Target, a pentapeptide repeat-containing protein from Petrachloros mirabilis: MPDASIFPFALPQRQPGPLATSPLQRLRESNQCPGCNLQGANLRDASLTRADLRNADLRNADLRNADLRDANLAGATLTGAQLSGTIMPDGLVHP

Starting antibody Fv, numbered sequentially along each chain: VH: EVQLLESGGGLVQPGGSLRLSCAASGFSNYHLRMSWVRQAPGKGLEWVSAISESGDSTYYADSVKGRFTISRDNSKNTLYLQMNSLRAEDTAVYYCAKGGTSSGALPFWGQGTLVTVSS VL: DIVMTQSPDSLAVSLGERATINCKSSQSLLDSGSGLNYLAWYQQKPGQPPKLLIYWVSRRLSGVPDRFSGSGSGTDFTLTISSLQAEDVAVYYCQQSLQSPSTFGQGTKVEIK

The two are predicted to dock like this:
Amino acid sequence: MPDASIFPFALPQRQPGPLATSPLQRLRESNQCPGCNLQGANLRDASLTRADLRNADLRNADLRNADLRDANLAGATLTGAQLSGTIMPDGLVHP
Amino acid sequence: EVQLLESGGGLVQPGGSLRLSCAASGFSNYHLRMSWVRQAPGKGLEWVSAISESGDSTYYADSVKGRFTISRDNSKNTLYLQMNSLRAEDTAVYYCAKGGTSSGALPFWGQGTLVTVSS
Amino acid sequence: DIVMTQSPDSLAVSLGERATINCKSSQSLLDSGSGLNYLAWYQQKPGQPPKLLIYWVSRRLSGVPDRFSGSGSGTDFTLTISSLQAEDVAVYYCQQSLQSPSTFGQGTKVEIK
Repeated sequence: MPDASIFPFALPQRQPGPLATSPLQRLRESNQCPGCNLQGANLRDASLTRADLRNADLRNADLRNADLRDANLAGATLTGAQLSGTIMPDGLVHP
Repeated sequence: EVQLLESGGGLVQPGGSLRLSCAASGFSNYHLRMSWVRQAPGKGLEWVSAISESGDSTYYADSVKGRFTISRDNSKNTLYLQMNSLRAEDTAVYYCAKGGTSSGALPFWGQGTLVTVSS
Repeated sequence: DIVMTQSPDSLAVSLGERATINCKSSQSLLDSGSGLNYLAWYQQKPGQPPKLLIYWVSRRLSGVPDRFSGSGSGTDFTLTISSLQAEDVAVYYCQQSLQSPSTFGQGTKVEIK
């Protein structure tokens, strides 16, 4: 039986604790998400300068107007990502 | 601000060798594609070589293929160009450039180092 | 290799007047997958490295004055300086980056008439 203190969110839907983060939350908190599954993530307007995104799966992510200057995207997958207005790692803005 | 500084140019005889270096300083992260572009005196720009962020992929113009080797040391934020079997037509200012990952356009350039190949 | 041909080789324009530089590629620079043309423009002053002005045909790099504009598609591209200033005296280069090896036009020298 689930603890009454967490019942409204049922154990399968339990909220992450302070140290248990989703890939998206980890990226926002540490600017580090190498190898992460960020497929379809909402990263619109995200501040990701110098982020470590090596080997991240960013397929279909929304990166519109995100700032990726100096981010490390080696091995990352961006197929289908929305990149309009994104500042790319070299500082150029994607149309 | 990103700064790129080339070194290792000089006077060399045909058939000789030189090694160029490009050191990055400031807030420069060497996880980006790097390139060498050269310019013969009074002439236009010629792309020479490029290397991927990791160093695993290298690319060369046909005019230098087999004679030049691009490499990088990411722990030192340094790009290299080993130039062997030099010819008079290799005489140029050699620029280090950073970027070109997305559009291929090169937003960051060093000041260049002169290589003169002459008897 | 994709050959990039600029015209004219040299151009003299009065201060405040329009300068127009053409760049033609031997093959289309359109990437069908992205729908983008991989064409950039650079400015180079004597004794200096090239400076990127415009990428993806028409997008100005931050800090580039809005009197610089780029246009075109496929094989035909244009750099326009709407009102030439003294500091715009330079050689201008186009560059394709659709195919390796990346290639540059031969340059267009812009002078004050």

All structures and changes in binding described here were predicted by computation, and none was measured.

## Mutant 1: heavy-chain Y30G

Heavy-chain Tyr30, in CDR-H1, had no stable contact with the target. Replacing it with glycine was predicted to improve binding, and this mutant became the baseline. The Gly30 backbone hydrogen-bonded to target Asn72, and the backbone of heavy-chain Ser28 gained a hydrogen bond to target Asp70. Glycine allows backbone angles that other residues disfavor, which may have let the loop settle against the target.

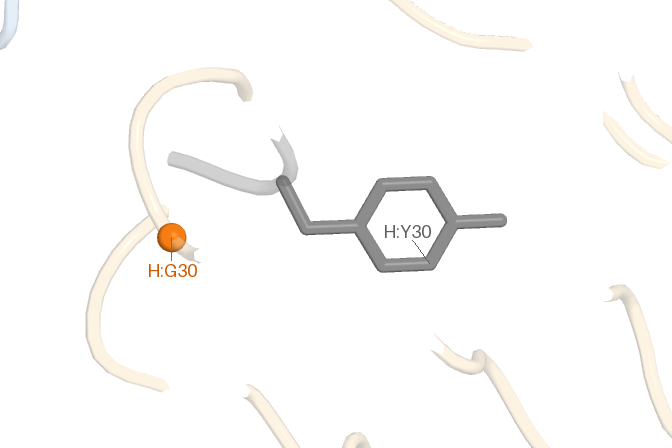
Heavy-chain Y30G, with the old side chain gray and the new one orange; target residues, blue in close-ups, are too distant to be drawn here. Dashes in these pictures mark polar contacts in a single prediction; some don't hold up in repeat predictions, and the text doesn't count them.

## Mutant 2: heavy-chain G26L, S28T, A105S and F108I

In the heavy chain, Gly26 grazed target Arg50, Ser28 hydrogen-bonded to Asp70, Ala105 brushed Asp90 and Leu92, and Phe108 rested against Asp90. Together the four mutations were predicted to be harmful, and they were dropped. Leu26 and Ile108 made no lasting contact, Thr28 only skimmed Asp70, and Ser105 behaved like alanine. Heavy-chain Asn29 and Gly30 gained contacts with target Arg50 and Asp70, respectively, while His31 lost its hold on Asp70 and Ala71. No single mutation could be blamed.

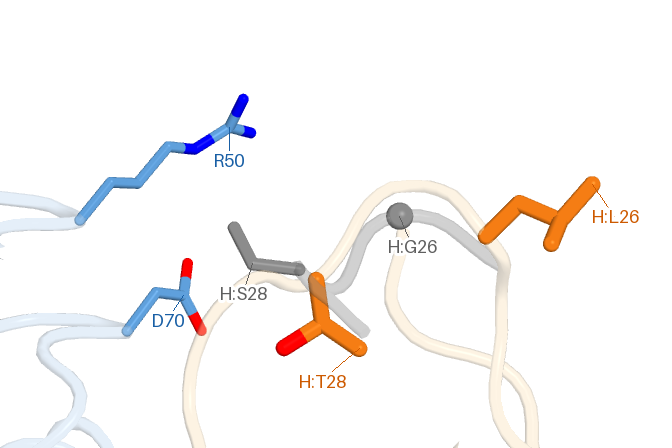
Heavy-chain S28T and G26L, with target Arg50 and Asp70.

## Mutant 3: heavy-chain G30Q

The backbone of heavy-chain Gly30 was hydrogen-bonded to target Asn72. Glutamine here was predicted to impair binding, so glycine stayed. Gln30 had no persistent contact, and the backbone bond from heavy-chain Ser28 to target Asp70 disappeared. This reversed the gains of Y30G, suggesting that they had depended on glycine itself and not simply on removing tyrosine.

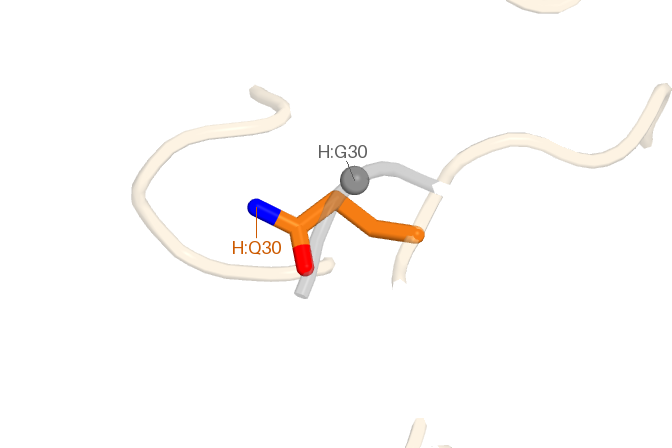
Heavy-chain G30Q, with no target residue near enough to draw.

## Mutant 4: heavy-chain S28R, G100H, S102H and P107R

Heavy-chain Ser28 hydrogen-bonded to target Asp70. In CDR-H3, the Gly100 backbone bonded to target Asp90, Ser102 lay against Met88, and Pro107 against Asp90 and Leu92. The combination was predicted to be very harmful and was discarded. The antibody could no longer be placed reliably on the target. Larger side chains at several close contacts probably crowded the interface, though their effects could not be separated.

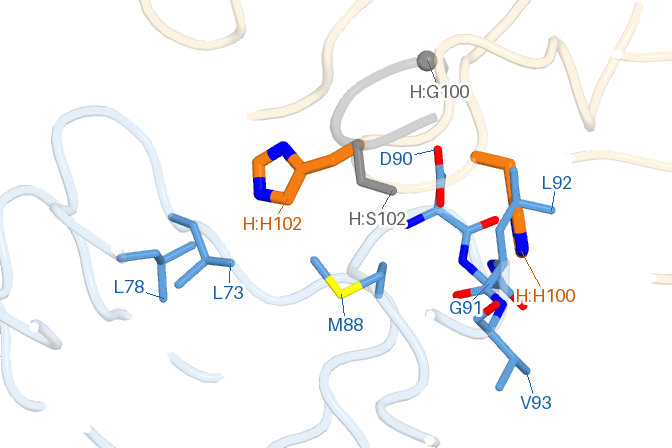
Heavy-chain S102H and G100H laid onto the baseline pose, with target Leu73, Leu78, Met88 and Asp90 to Val93.

## Mutant 5: heavy-chain A105F

Heavy-chain Ala105, in CDR-H3, made only glancing contact with target Asp90 and Leu92. Phenylalanine was predicted to be helpful, and the mutant became the baseline. The ring pressed against Leu92 and the pose shifted. Backbone hydrogen bonds from heavy-chain Ser28 to target Asp70 and Thr101 to Asp90 were lost, as was the contact of light-chain Trp56 with target His94. Covering the hydrophobic leucine plausibly outweighed these losses.

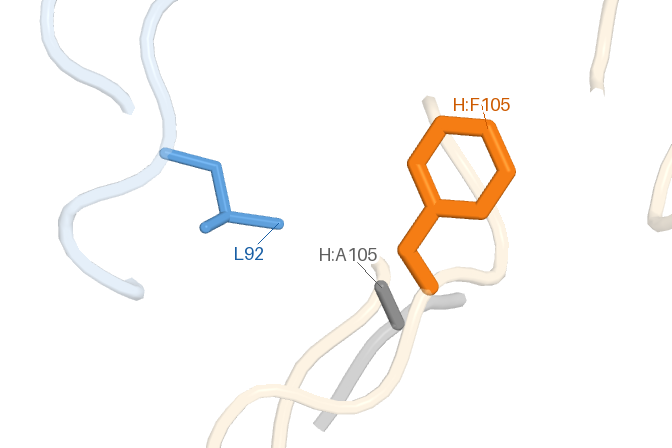
Heavy-chain A105F, with target Leu92.

## Mutant 6: heavy-chain G100R

Heavy-chain Gly100 held target Asp90 through a backbone hydrogen bond. Arginine was predicted to impair binding severely and was not kept. Arg100 preserved that bond and lay against Met88, Pro89 and Asp90, but formed no salt bridge. The pose moved, separating heavy-chain Leu32 from target Pro89 and heavy-chain Glu53 from target Ala74. There was probably too little room for so long a side chain.

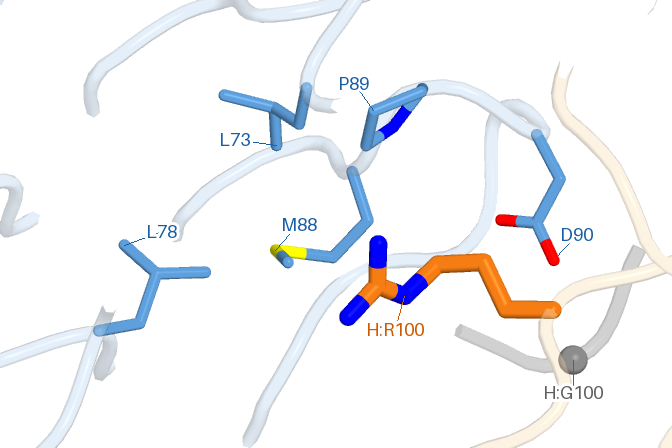
Heavy-chain G100R, with target Leu73, Leu78, Met88, Pro89 and Asp90.

## Mutant 7: heavy-chain S28P and H31N, light-chain R59Y and L61R

Heavy-chain Ser28 now only grazed target Asp70, and His31 sat against Asn72. In CDR-L2, light-chain Arg59 contacted target Val93, and Leu61 brushed Leu92. The set was predicted to improve binding, and all four mutations entered the baseline.

Pro28 fitted against Asp70, and Asn31 added a hydrogen bond to the Ala71 backbone while staying on Asn72. Tyr59 covered both Val93 and Pro95, whereas Arg61 remained marginal. Proline can stiffen a loop, and aromatic rings pair well with prolines such as Pro95, but no mutant isolated the source of the gain.

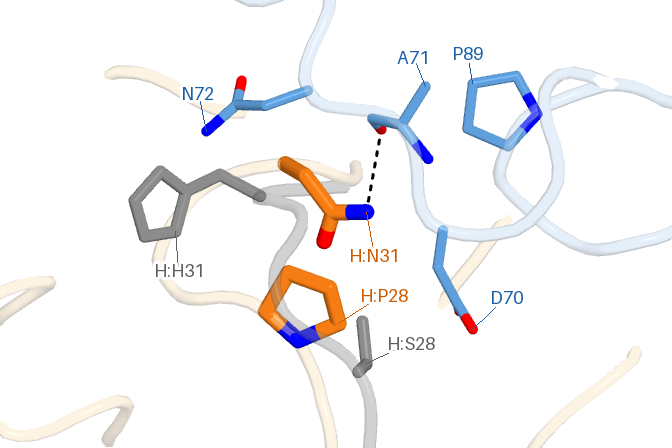
Heavy-chain H31N and S28P, with target Asp70, Ala71, Asn72 and Pro89.

## Mutant 8: light-chain Y59W

Light-chain Tyr59 lay across target Val93 and Pro95. Tryptophan was predicted to be very harmful, and tyrosine was retained. Trp59 touched the same residues, so the local contacts did not explain the drop. In the heavy chain, Pro28 reached target Arg50, and Asn29 met Asp70 and took over the Ala71 hydrogen bond from Asn31. The larger ring may have disturbed the overall fit.

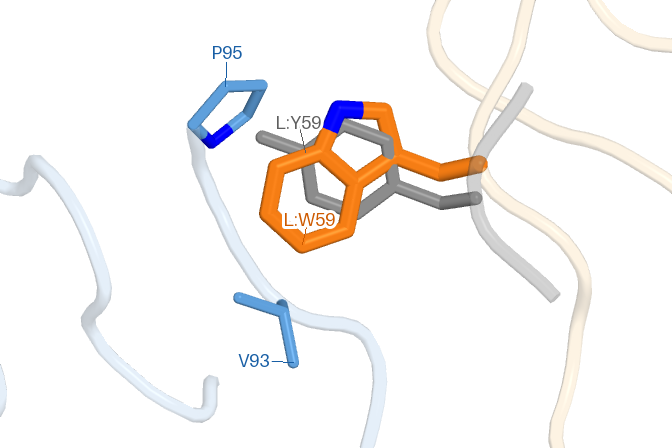
Light-chain Y59W, with target Val93 and Pro95.

## Mutant 9: heavy-chain G100R on the newer baseline

Heavy-chain Gly100 still made its backbone hydrogen bond to target Asp90. Arginine was again predicted to impair binding, though less severely, and was again rejected. Arg100 kept the bond and contacted Met88 and Asp90. With no contacts lost, the cause was unclear, but the repeated result suggested a position with little tolerance for a large charged residue.

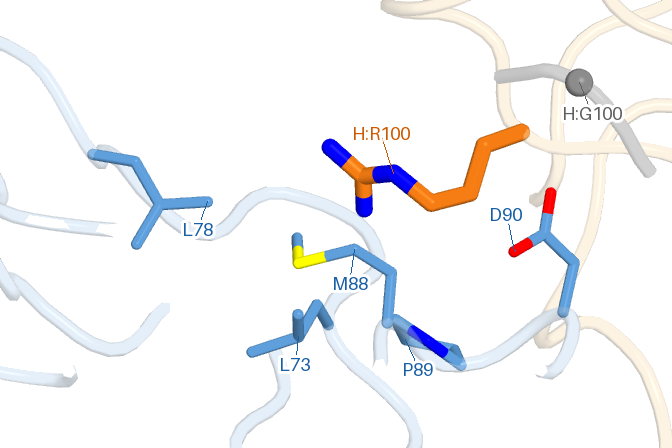
Heavy-chain G100R on the newer baseline, with target Leu73, Leu78, Met88, Pro89 and Asp90.

## Mutant 10: heavy-chain N29S

Heavy-chain Asn29 made only light contact with target Asn72. Serine was predicted to be harmless but offered no clear gain, so the baseline stood. Ser29 touched Asn72 just as lightly, as might be expected of a swap between small polar residues at the edge of the interface.

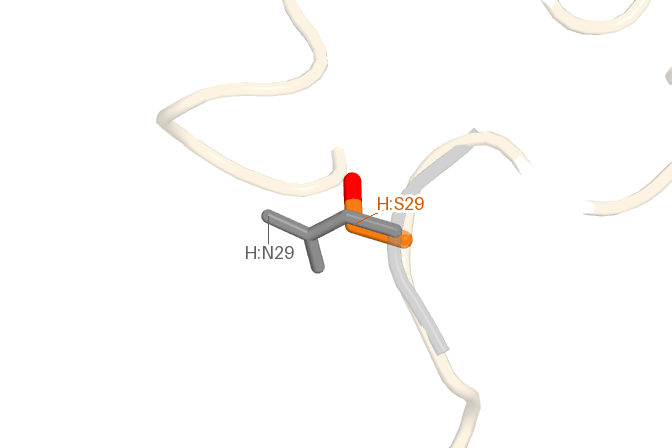
Heavy-chain N29S, with no target residue within drawing range.

## Mutant 11: light-chain Y55I

Light-chain Tyr55, a framework residue, lay against target Leu92 and Val93 and hydrogen-bonded to the Val93 backbone. The change to isoleucine was predicted to impair binding greatly and was dropped. Ile55 kept only the Leu92 contact. Light-chain Tyr59 also left Val93, and heavy-chain Asn31 lost its bond to target Ala71. Light-chain Arg61 gained contact with Leu92, and heavy-chain Pro28 with target Arg50. Hydrophobicity alone seemed insufficient, since isoleucine lacks both the reach and the hydroxyl of tyrosine.

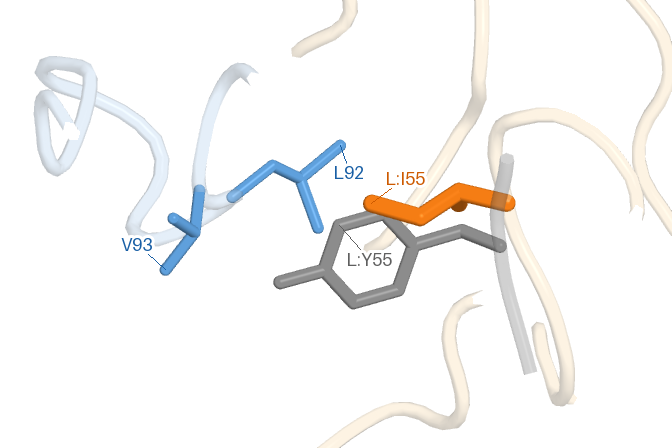
Light-chain Y55I, with target Leu92 and Val93.

## Mutant 12: heavy-chain P107K

Heavy-chain Pro107 nestled against target Asp90 and Leu92. Lysine was predicted to be harmful, so proline remained. Lys107 still touched Leu92 and hydrogen-bonded to the Asp90 backbone, without forming a salt bridge. The pose shifted, bringing heavy-chain Pro28, Ser54 and Thr101 onto target Arg50, Ala74 and Pro89, respectively. Heavy-chain Asn31 lost its Ala71 bond, and Phe108 left Asp90. The rigid proline may have helped keep CDR-H3 in shape.

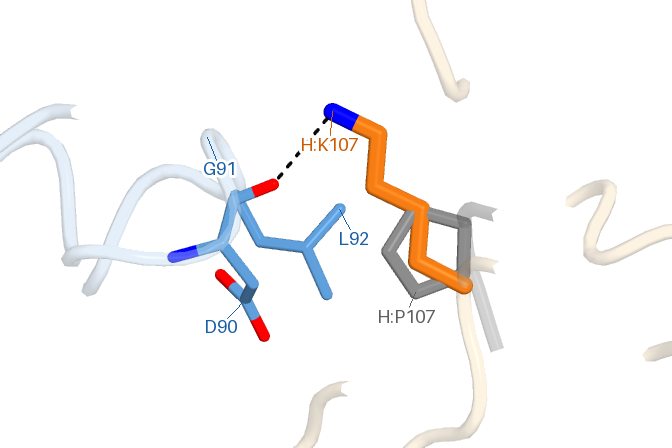
Heavy-chain P107K, with target Asp90, Gly91 and Leu92.

## Mutant 13: heavy-chain L32V

Heavy-chain Leu32, in CDR-H1, rested on target Pro89 and Asp90. Shortening it to valine was predicted to be very harmful, and leucine was kept. Val32 touched the same residues, so the contacts did not account for the large loss. Valine branches closer to the backbone and may have filled the space less snugly.

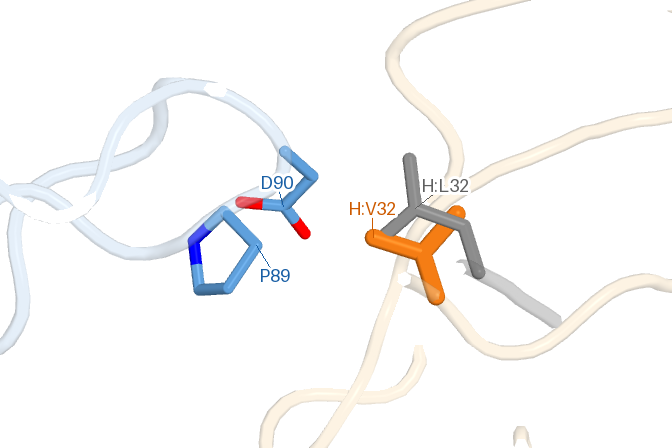
Heavy-chain L32V, with target Pro89 and Asp90.

## Mutant 14: heavy-chain G30R

In this baseline, heavy-chain Gly30 only skimmed target Asn72 and Ala74. Arginine was predicted to impair binding and was not adopted. Arg30 found no stable partner. The loop's contacts rearranged, with heavy-chain Pro28 meeting target Arg50, and Asn29 meeting Asp70 and replacing Asn31 in the bond to Ala71. Tyrosine, glutamine and arginine had each fared worse than glycine, pointing to a backbone preference at this position.

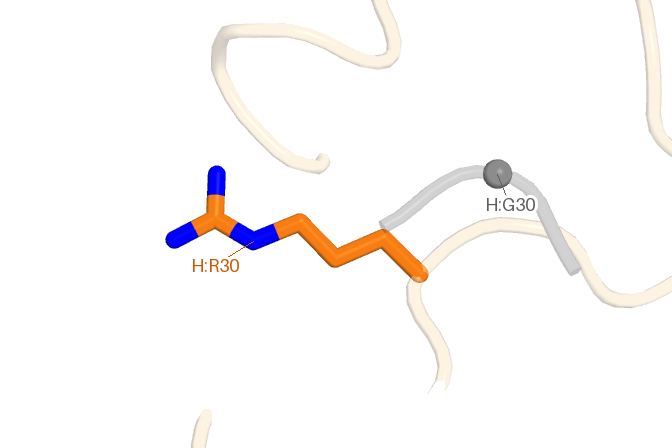
Heavy-chain G30R, with no target residue close enough to show.

## Mutant 15: heavy-chain T101L

Heavy-chain Thr101, in CDR-H3, lightly touched target Asp90. A leucine here was predicted to be harmful, leaving the baseline unchanged. Leu101 gained a contact with Pro89, which did not explain the outcome. The small polar threonine may have better suited the loop's shape or its exposure to water.

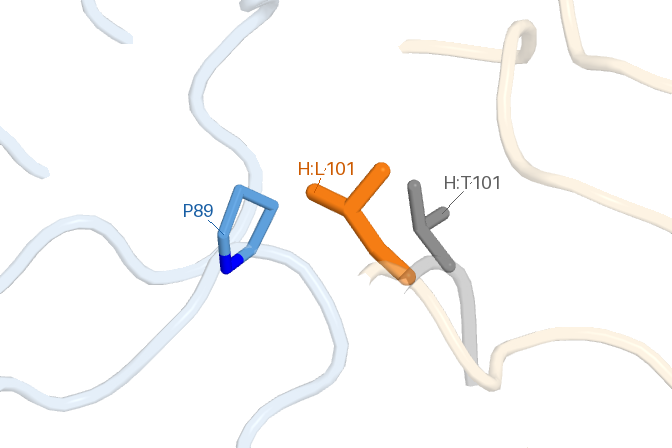
Heavy-chain T101L, with target Pro89.

## Mutant 16: heavy-chain F105D

Heavy-chain Phe105 by now only grazed target Leu92. Aspartate was predicted to impair binding drastically and was rejected. No dependable pose emerged. A carboxylate beside the hydrophobic Leu92, and near the acidic Asp90, was probably a poor match.

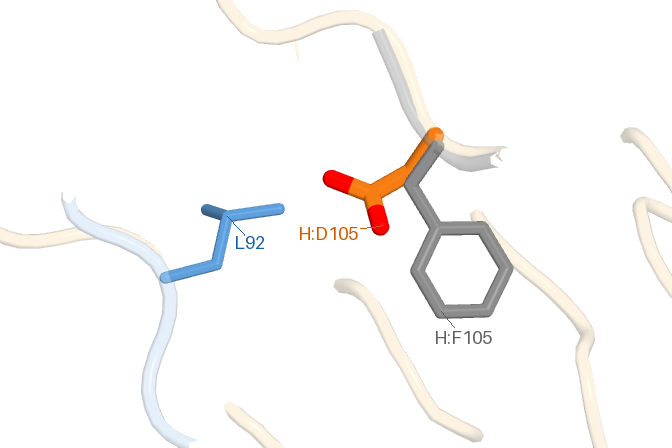
Heavy-chain F105D laid onto the baseline pose, with target Leu92.

## Mutant 17: heavy-chain F105N

The same heavy-chain Phe105, with its light contact on target Leu92, was changed to asparagine. This was also predicted to be very harmful, and phenylalanine stayed. Again the complex had no reliable arrangement. Asparagine is neutral, so charge alone could not explain both results. Since alanine had supported a pose and phenylalanine had done better, the position appeared to prefer nonpolar residues.

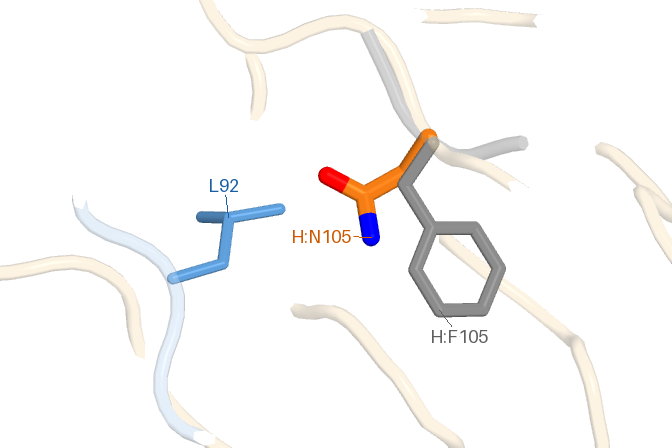
Heavy-chain F105N laid onto the baseline pose, with target Leu92.

## Mutant 18: heavy-chain G99D and S103F, light-chain Y55W and R61Y

Heavy-chain Gly99 brushed target Asp90, while heavy-chain Ser103 and light-chain Arg61 brushed Leu92. Light-chain Tyr55 contacted Leu92 and Val93 and bonded to the Val93 backbone. These mutations together were predicted to impair binding severely, and none was kept. The antibody's position became uncertain. An acid near Asp90, crowding around Leu92 and loss of the Tyr55 hydroxyl were all possible causes.

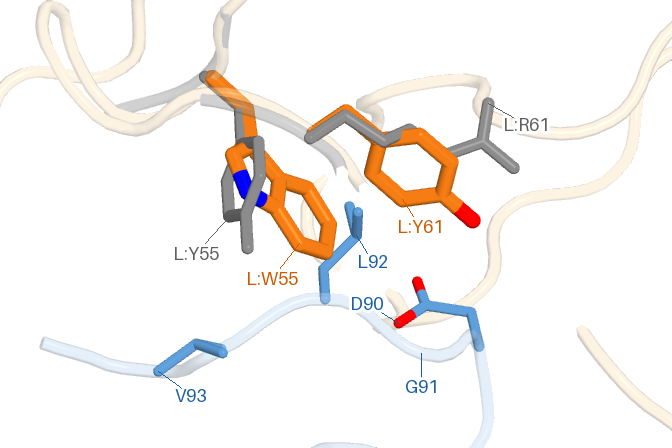
Light-chain Y55W and R61Y laid onto the baseline pose, with target Asp90, Gly91, Leu92 and Val93.

## The final design and what the target wants

Mutant 7 was the best design overall: VH: EVQLLESGGGLVQPGGSLRLSCAASGFPNGNLRMSWVRQAPGKGLEWVSAISESGDSTYYADSVKGRFTISRDNSKNTLYLQMNSLRAEDTAVYYCAKGGTSSGFLPFWGQGTLVTVSS VL: DIVMTQSPDSLAVSLGERATINCKSSQSLLDSGSGLNYLAWYQQKPGQPPKLLIYWVSYRRSGVPDRFSGSGSGTDFTLTISSLQAEDVAVYYCQQSLQSPSTFGQGTKVEIK

It carried heavy-chain S28P, Y30G, H31N and A105F with light-chain R59Y and L61R. Its interface was modelled with confidence, and it was predicted to bind far better than the starting antibody.

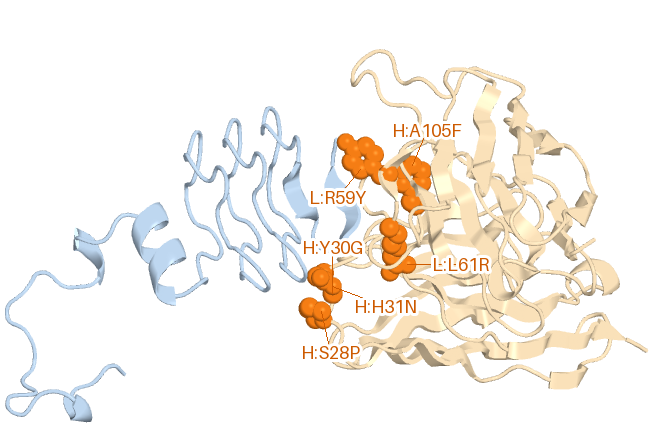
The final complex, with the target pale blue, the antibody pale orange and the side chains that differ from the start as orange spheres.

The predictions favored close-fitting nonpolar and aromatic side chains along target Pro89 to Pro95. Around Pro89, Asp90 and Leu92, that meant heavy-chain Leu32, Phe105, Pro107 and Phe108, with Gly100 offering its backbone to Asp90. The strand through Leu92 and Val93, and Pro95 beyond it, were covered by light-chain Leu36, Leu52, Tyr55, Trp56 and Tyr59. Tyr55 and Trp56 also hydrogen-bonded to the Val93 backbone.

At the target loop from Asp70 to Ala74, the predictions favored glycine at heavy-chain position 30. Heavy-chain Pro28, Asn31 and Glu53 made the contacts there, though none was tested alone.

The predictions argued against arginine at heavy-chain position 100 and lysine at 107, despite the nearby Asp90, and against leucine at 101 and aspartate or asparagine at 105. They also disfavored seemingly conservative swaps at close contacts, namely heavy-chain L32V and light-chain Y55I and Y59W. On this surface, exact shape and backbone hydrogen bonds appeared to matter more than added bulk or opposite charge.